# Side-chain swaps in an antibody Fv against ThiS

The target was the thiamine biosynthesis protein ThiS from a Gammaproteobacteria bacterium.

Target sequence: MLGSSPIKIFINGDLKKFPQETNIVSVLESLNISSKHIAIEINESLVFRSYWEETHLKDGDKVEIVKAIGGG

Starting Fv, numbered sequentially along each chain: VH: EVQLVESGGGVVQPGRSLRLSCAASGFTFSDYLMHWVRQAPGKGLEWVAVIGSSGTAKYYADSVKGRFTISRDNSKSTLYLQMNNLRAEDTAVYYCARDYYLAGGPEPPNSPAFAYWGQGTLVTVSS VL: QSVLTQPPSVSAAPGQKVTISCSGSSSNIGRLGVSWYQQLPGTAPKLLIYDNNKRASGIPDRFSGSKSGTSATLGITGLQTGDEADYYCGTGDVFDPIFVFGGGTKLTVL

This is the structural model for those sequences.
């Protein structure tokens, strides 16, 4: 085998495939999403921004990318 | 035993620079995010900065953004804070603190907490 | 003014109980875990509670934490004179990569 099976995760309800060991930063880069003024939930649990690089996704995870409204 | 030992504090004039170090031992330094927290004399705690376990992600409080740089050398188990253009309001005891989250752990983190702190090093900025 | 609001001081007699409040907003306490710290005079802070209600290693069960809405509470029962200290709450923010402490509460045991 040349590589690991991809994981399948839901991004705002849409199923997408990613490599094994994908973290939140890699997901945002793959989707060309700016990290400014957004929040990330995995399985209805918020992930603090400083932990995004260390947080790896698993097959079946439900990811919600939420944009802030208004100035902060 | 987990130990964090800050050094590099002292008395400096406004506009000058100072570099703080925090020597870590008793744990795998590269597995943890690290923070700086300060406390002005007679005042409360103020969070200053965080650095990710690899040294790539860095975030700062607005009060120091653009003047302070957090860094780490995982081969020396050492955390640094480069403080430039110091002001009187930067006068404080500076603590290094270890994030409780083991990087790469199975649960998504919700918010930081600091179970291990150094003894602090005093920085005094005065004319 | 701190983003997280704590009373400046509280007091009670030995053996009694006290609560210390920490008021924030929907972007911090409302969505993220709260930690509590004790700082004895001349020492570094010590973690008491993390993730709203979990005690740190070695912390006796007379220390407790809870959260409702955008407010968190530290409870201390069986007060001892050694509990005289400053107490701080802390949490992150949902949208900004920052951490904040409350202004601190001085506990006096009379």
């Amino acid at each position: 085998m040349l590589g690991s099976s991809p994981i399948k995760i839901f991004i705002n309800g849409d199923l997408k495939k990613f490599p094994q060991e994908t973290n939140i930063v890699s997901v945002l880069e793959s989707l060309n999403i700016s990290s400014k003024h957004i929040a990330i939930e995995i399985n209805e649990s918020l992930v603090f921004r400083s932990y995004w690089e260390e947080t790896h996704l698993k097959d079946g995870d439900k990811v919600e990318i939420v944009k802030a409204i208004g100035g902060g | 035993e987990v130990q964090l030992v800050e050094s590099g504090g002292g008395v400096v004039q406004p506009g000058r620079s100072l570099r703080l170090s925090c020597a870590a031992s008793g744990f795998t330094f590269s597995d943890y995010l690290m923070h700086w927290v300060r406390q002005a004399p007679g005042k409360g705690l103020e969070w200053v900065a965080v650095i990710g376990s690899s040294g790539t992600a860095k975030y700062y409080a607005d009060s120091v953004k653009g003047r302070f740089t957090i860094s780490r050398d995982n081969s020396k188990s050492t955390l640094y804070l480069q403080m430039n253009n110091l002001r009187a309001e930067d006068t404080a005891v500076y603590y290094c603190a270890r994030d409780y989250y083991l990087a790469g752990g199975p649960e998504p983190p919700n918010s930081p907490a600091f179970a291990y702190w150094g003894q602090g090093t005093l920085v005094t900025v005065s004319s | 003014q701190s983003v997280l609001t704590q009373p400046p001081s509280v007091s009670a007699a030995p053996g009694q109980k006290v609560t210390i409040s920490c008021s924030g907003s929907s972007s911090n306490i409302g969505r993220l875990g709260v930690s509590w710290y004790q700082q004895l005079p001349g020492t570094a802070p010590k973690l008491l509670i993390y993730d709203n209600n979990k005690r740190a290693s070695g912390i006796p069960d007379r220390f407790s934490g809870s959260k409702s809405g955008t407010s968190a509470t530290l409870g201390i029962t069986g007060l001892q004179t050694g509990d005289e200290a400053d107490y701080y709450c802390g949490t992150g923010d949902v949208f900004d990569p920052i951490f904040v402490f409350g202004g601190g509460t001085k506990l006096t045991v009379l």

Every structure and binding outcome here came from computation, not experiment.

## The CDR loops around target Tyr51 and Glu54

Round 1 swapped VH Tyr101 to Phe in CDR-H3 and VL Gly92 to Lys in CDR-L3. The tyrosine had rested against target Tyr51, and the glycine had grazed target Phe48. The pair was predicted to be detrimental to binding, so the starting design remained the reference, the best so far. No reliable pose emerged, leaving the cause unclear.

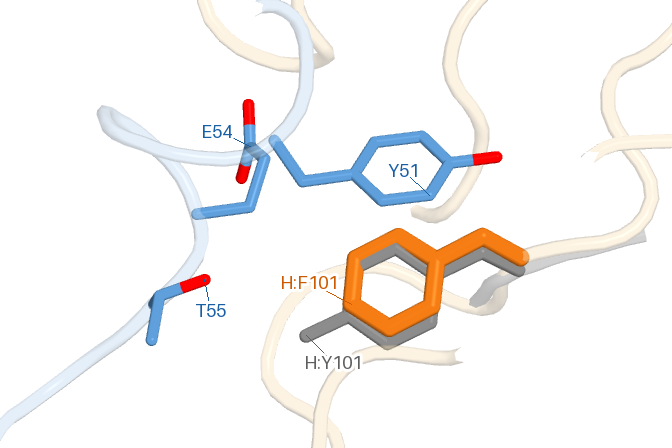
VH Tyr101 to Phe near target Tyr51, Glu54 and Thr55, with the old side chain gray, the new one orange and target residues blue. Dashes in these pictures mark polar contacts in a single prediction; the text counts only contacts that most of the models share.

Round 2 evaluated VH Leu33 to Phe in CDR-H1 and VH Ser53 to Tyr in CDR-H2. The leucine had touched target Ser50, Tyr51 and Glu54, and the serine had hydrogen-bonded to that glutamate. Predicted binding roughly matched the reference, which stayed. Both rings met target Glu54, the tyrosine bonding to its backbone, but lost contacts, including those with target Ser50 and Leu46, may have offset this.

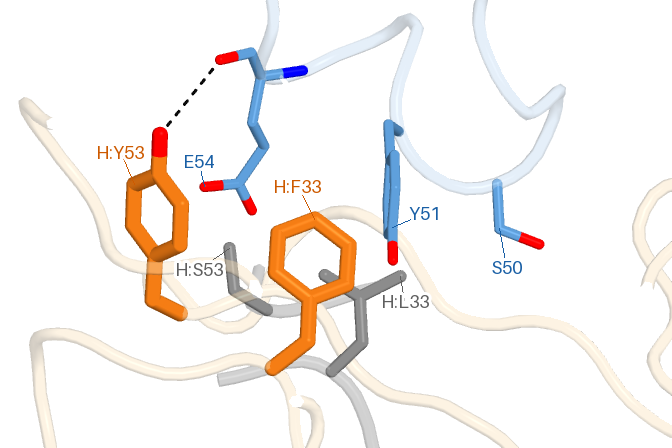
VH Leu33 to Phe and VH Ser53 to Tyr beside target Ser50, Tyr51 and Glu54.

Round 3 combined VH Tyr59 to Phe in CDR-H2 with VH Tyr101 to Phe. The former had contacted target Arg49 and Ser50, the latter target Tyr51. The change increased predicted affinity and became the reference. VH Phe59 lay against target Ser50, while VH Phe101 reached target Tyr51 and Glu54. Neither hydroxyl seemed necessary, which pointed to the VL lysine as the likely problem in round 1.

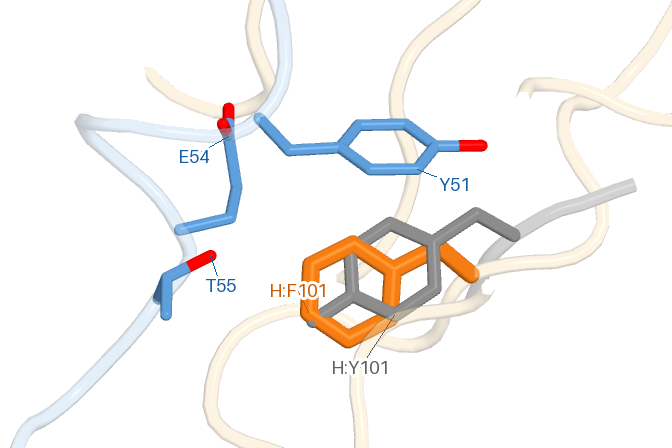
VH Tyr101 to Phe beside target Tyr51, Glu54 and Thr55.

Round 4 swapped VH Ser53 to Thr and, in CDR-L3, VL Asp93 to Phe and VL Val94 to Leu. The old residues had, respectively, bonded to target Glu54, brushed target Phe48 and touched target Leu46. The modelled hold tightened, and all three were kept. The threonine preserved the hydrogen bonds, the phenylalanine remained peripheral, and the leucine also reached target Ala39. Fuller nonpolar packing may have helped, though no swap was isolated.

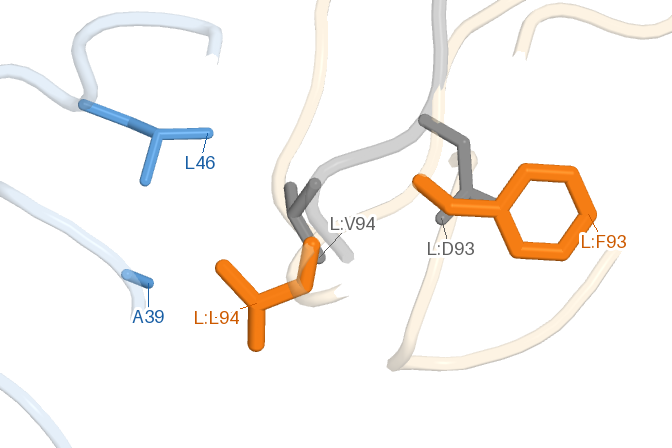
VL Val94 to Leu and VL Asp93 to Phe with target Ala39 and Leu46.

## CDR-H3 and CDR-H2 along the target helix

Round 5 changed VH Asp99 to Asn and VH Ser111 to Ile, both in CDR-H3. The aspartate had hydrogen-bonded to target Tyr51, and the serine had skimmed target Phe48 and Tyr51. The predicted interaction lost much strength against the reference, which stood. The variant could not be placed confidently, so a weakened hydrogen bond or crowding by isoleucine remained guesses.

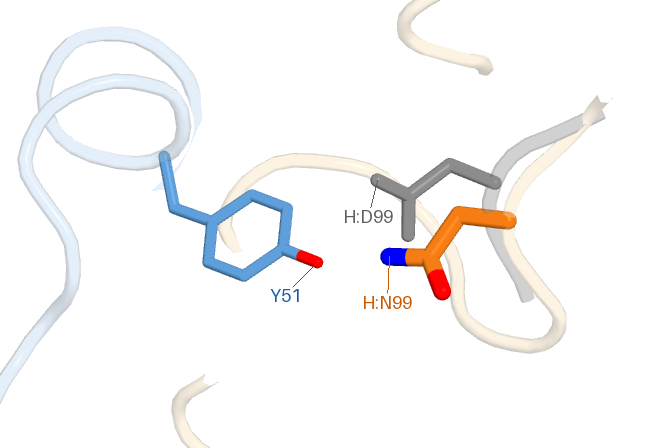
VH Asp99 to Asn near target Tyr51, overlaid on the earlier design's pose.

Round 6 considered VH Ala57 to Ser in CDR-H2 and VH Pro109 to Arg in CDR-H3. The alanine had hardly reached target Glu53, and the proline had leaned on target Tyr51. Together they greatly improved predicted binding and were carried forward. The serine hydrogen-bonded to target Glu53, while the arginine kept proline's contact and made a backbone-to-backbone hydrogen bond with target Phe48. Either the new hydroxyl or the backbone NH, which proline lacks, could have contributed.

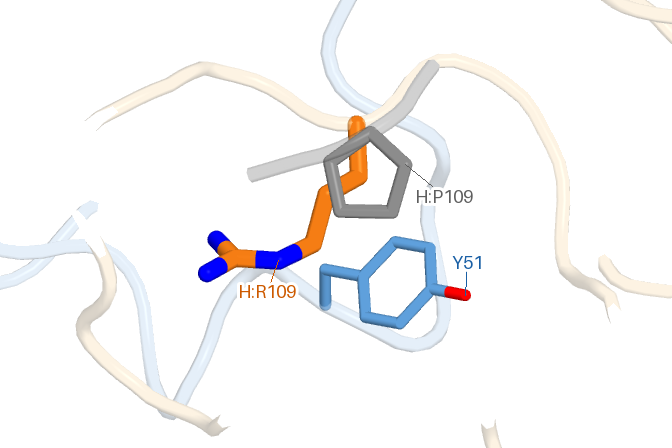
VH Pro109 to Arg beside target Tyr51.

Round 7 swapped VH Thr53 to Tyr and VH Phe59 to Thr. The old threonine had hydrogen-bonded to target Glu54, and the phenylalanine had covered target Arg49 and Ser50. The pair was predicted to be highly detrimental and was dropped. VH Tyr53 touched the glutamate without bonding, VH Thr59 made no lasting contact, and VH Ser57 lost its bond to target Glu53. Since round 2 had tolerated this tyrosine in another setting, losing the VH Phe59 ring plausibly mattered.

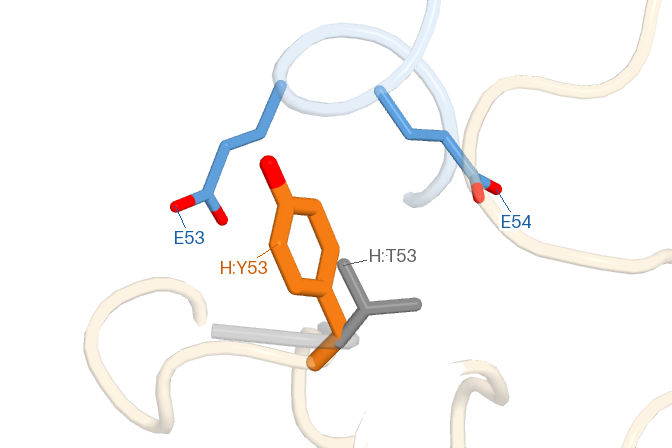
VH Thr53 to Tyr beside target Glu53 and Glu54.

## CDR-L1 and the rim of the interface

Round 8 evaluated VL Leu32 to Val and VL Gly33 to Ser in CDR-L1. The leucine had touched target Leu46 and Phe48, while the glycine had no stable target partner. This binder was predicted to bind more strongly and became the reference. The valine retained only target Phe48, and the serine gained no steady contact, so the contacts did not explain the improvement.

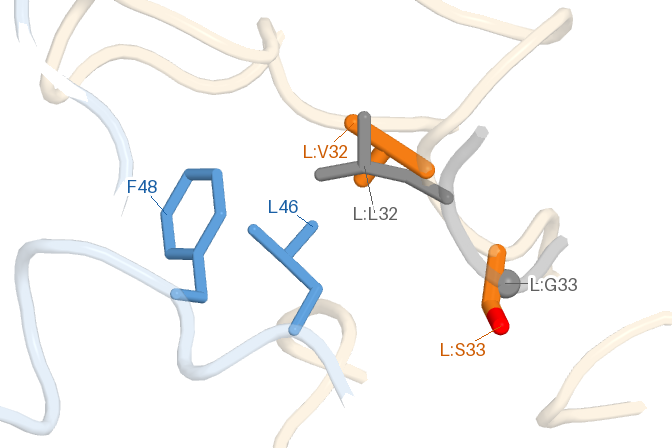
VL Leu32 to Val and VL Gly33 to Ser with target Leu46 and Phe48.

Round 9 swapped VH Val50 to Thr in CDR-H2, VH Gly104 to Phe in CDR-H3 and VL Ala56 to Pro in CDR-L2. Only the valine had held a steady contact, with target Ser50. Predicted affinity was essentially unaltered, and the reference stayed. The phenylalanine reached target Glu54 and His56 while the threonine nearly lost target Ser50, possibly an even trade. The proline did not engage the target.

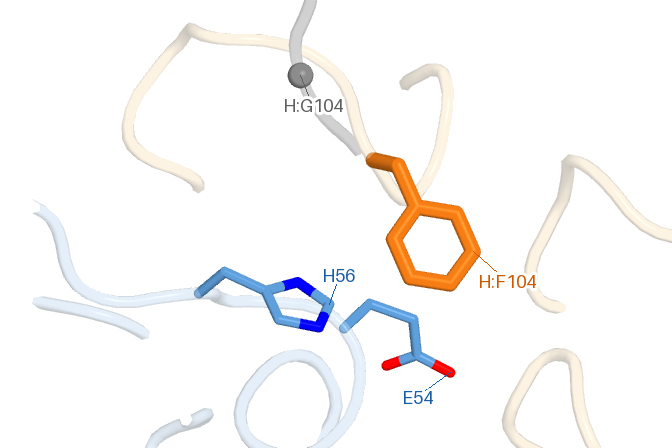
VH Gly104 to Phe beside target Glu54 and His56.

## The patch around target Arg49 and Ser50

Round 10 changed VH Leu33 to Asn and VH Phe59 to Ala. The leucine had spanned target Ser50, Tyr51 and Glu54, the phenylalanine target Arg49 and Ser50. The modelled hold loosened sharply, and neither was kept. The asparagine bonded to the backbone of target Ser50, but the alanine fell out of contact, and neighbouring hydrogen bonds to target Glu53 and Glu54 disappeared. The larger nonpolar side chains may have supported that polar network.

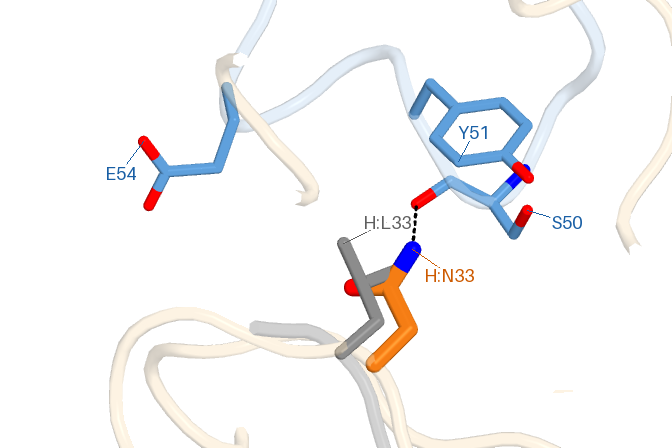
VH Leu33 to Asn beside target Ser50, Tyr51 and Glu54.

Round 11 paired VH Leu33 to Lys, on that same patch, with VL Pro97 to Asp in CDR-L3, where proline had touched target Arg49. The predicted interaction lost considerable strength, leaving the reference in place. No dependable pose was found. Although opposite target charges lay nearby, burying new charges may have cost more than pairing could repay.

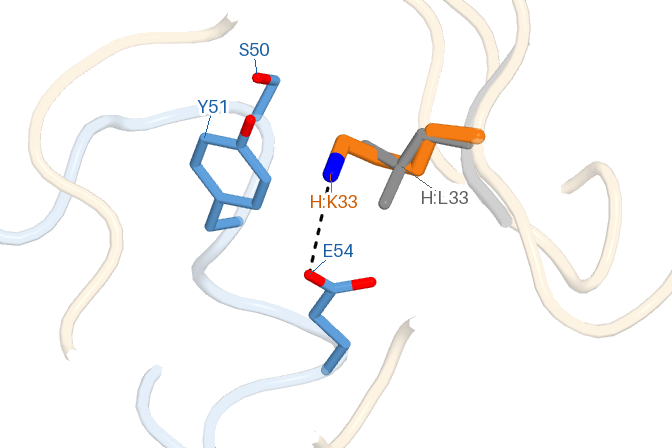
VH Leu33 to Lys with target Ser50, Tyr51 and Glu54.

## CDR-H3 and its neighbouring loops

Round 12 considered VH Thr53 to Ile and VH Arg109 to Val. The threonine had hydrogen-bonded to target Glu54, while the arginine had lain along target Val47 and Tyr51 and bonded to target Phe48. The pair greatly worsened predicted binding and was discarded. Isoleucine kept the backbone bond but lost the side-chain bond, and valine retained only target Tyr51. Valine also has a backbone NH, so that group alone apparently could not secure target Phe48.

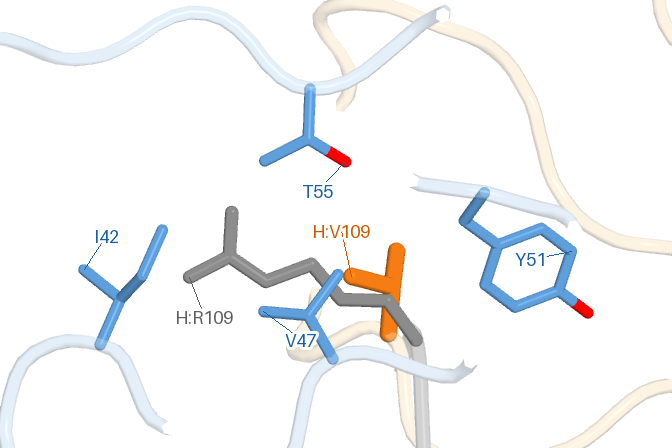
VH Arg109 to Val with target Ile42, Val47, Tyr51 and Thr55.

Round 13 repeated VH Val50 to Thr and VH Gly104 to Phe without the VL swap. The valine had touched target Ser50, and the glycine nothing consistently. The pair was predicted to be about neutral and was not adopted. The trade from round 9 recurred, suggesting that the VL proline had mattered little. Even a new hydrogen bond from VL Asp96 to target His37 brought no evident benefit.

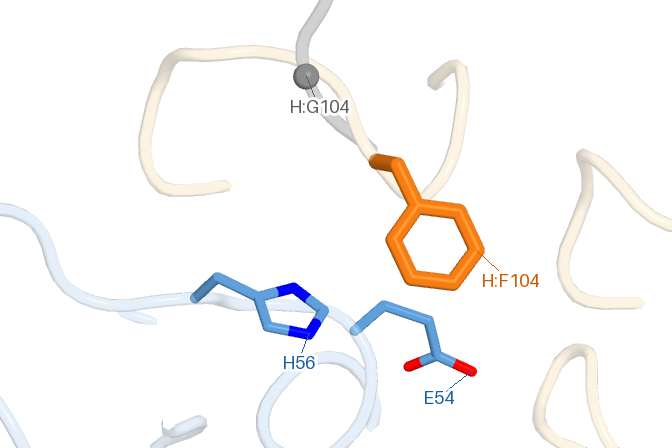
VH Gly104 to Phe near target Glu54 and His56.

Round 14 evaluated VH Arg109 to Asn and VL Phe95 to Ala in CDR-L3. The arginine had engaged target Val47, Phe48 and Tyr51, and the ring had covered target His37 through Ala39 and Val66 through Ala68. This binder was predicted to bind far more weakly than the reference, which stood. Asparagine merely grazed target Leu46, and alanine kept only target His37. Both were probably too short for these surfaces.

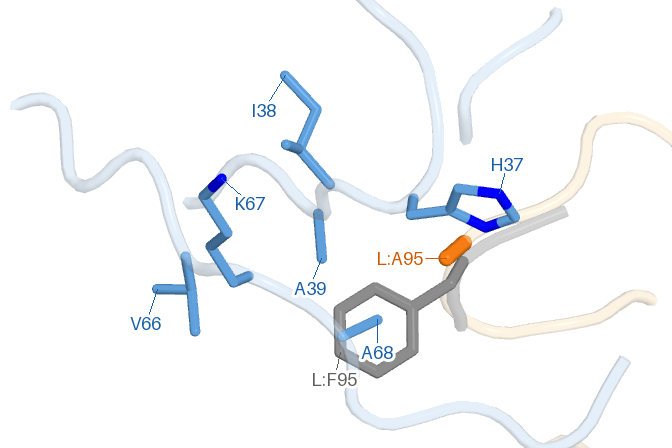
VL Phe95 to Ala with target His37, Ile38, Ala39, Val66, Lys67 and Ala68.

Round 15 swapped VH Gly52 to Leu in CDR-H2, VH Phe101 to Arg and VH Ser111 to Ile. The glycine had brushed target Glu54, while the phenylalanine had pressed against target Tyr51 and the serine's backbone had bonded to it. Predicted affinity decreased steeply, and the swaps were dropped. Without a trustworthy pose the cause stayed uncertain, though the isoleucine, shared with round 5, was one suspect.

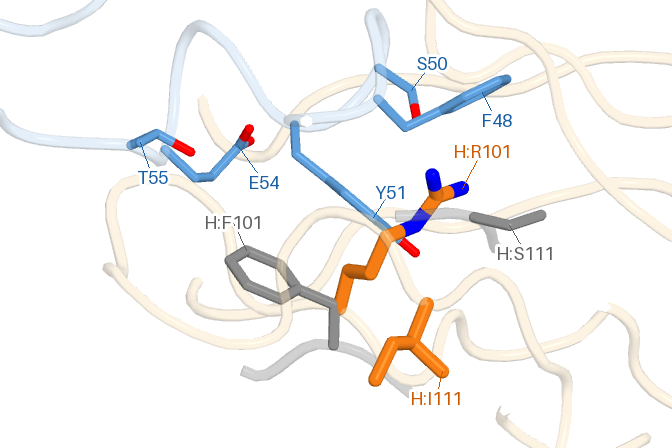
VH Phe101 to Arg and VH Ser111 to Ile near target Phe48, Tyr51 and Glu54, overlaid on the earlier design's pose.

## The whole interface

The round 8 design was the best overall, carrying the swaps from rounds 3, 4, 6 and 8. It had a confidently modelled interface and was predicted to bind far better than the start.

Final Fv: VH: EVQLVESGGGVVQPGRSLRLSCAASGFTFSDYLMHWVRQAPGKGLEWVAVIGTSGTSKFYADSVKGRFTISRDNSKSTLYLQMNNLRAEDTAVYYCARDYFLAGGPEPRNSPAFAYWGQGTLVTVSS VL: QSVLTQPPSVSAAPGQKVTISCSGSSSNIGRVSVSWYQQLPGTAPKLLIYDNNKRASGIPDRFSGSKSGTSATLGITGLQTGDEADYYCGTGFLFDPIFVFGGGTKLTVL

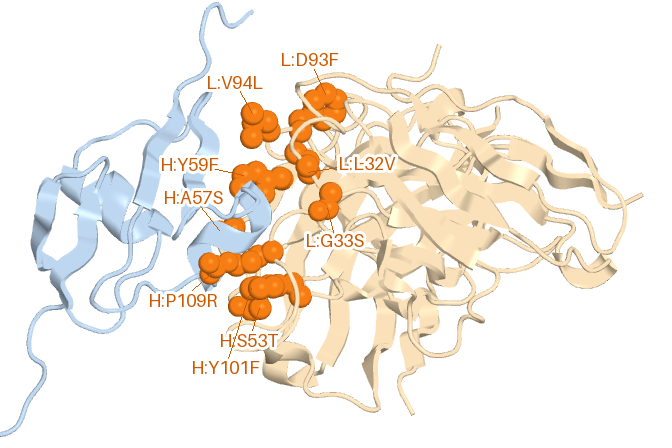
The final complex, with the target pale blue, the binder pale orange and side chains that differ from the start as orange spheres.

The predictions favored surrounding target Tyr51 with nonpolar VH Leu33 and Phe101, hydrogen-bonding VH Asp99, and a long VH Arg109 whose backbone met target Phe48. They favored small hydroxyl side chains at VH 53, 54 and 57, facing target Glu53 and Glu54. Rings at VH 59 and VL 95 and leucine at VL 94 supplied further packing, while VL Arg31, never varied, formed a salt bridge with target Glu41.

Because swaps came in groups, the warnings were tentative. The predictions disfavored polar or charged residues at VH 33, shrinking VH 59, VH 109 or VL 95, and adding bulk at VH 111 or VL 92.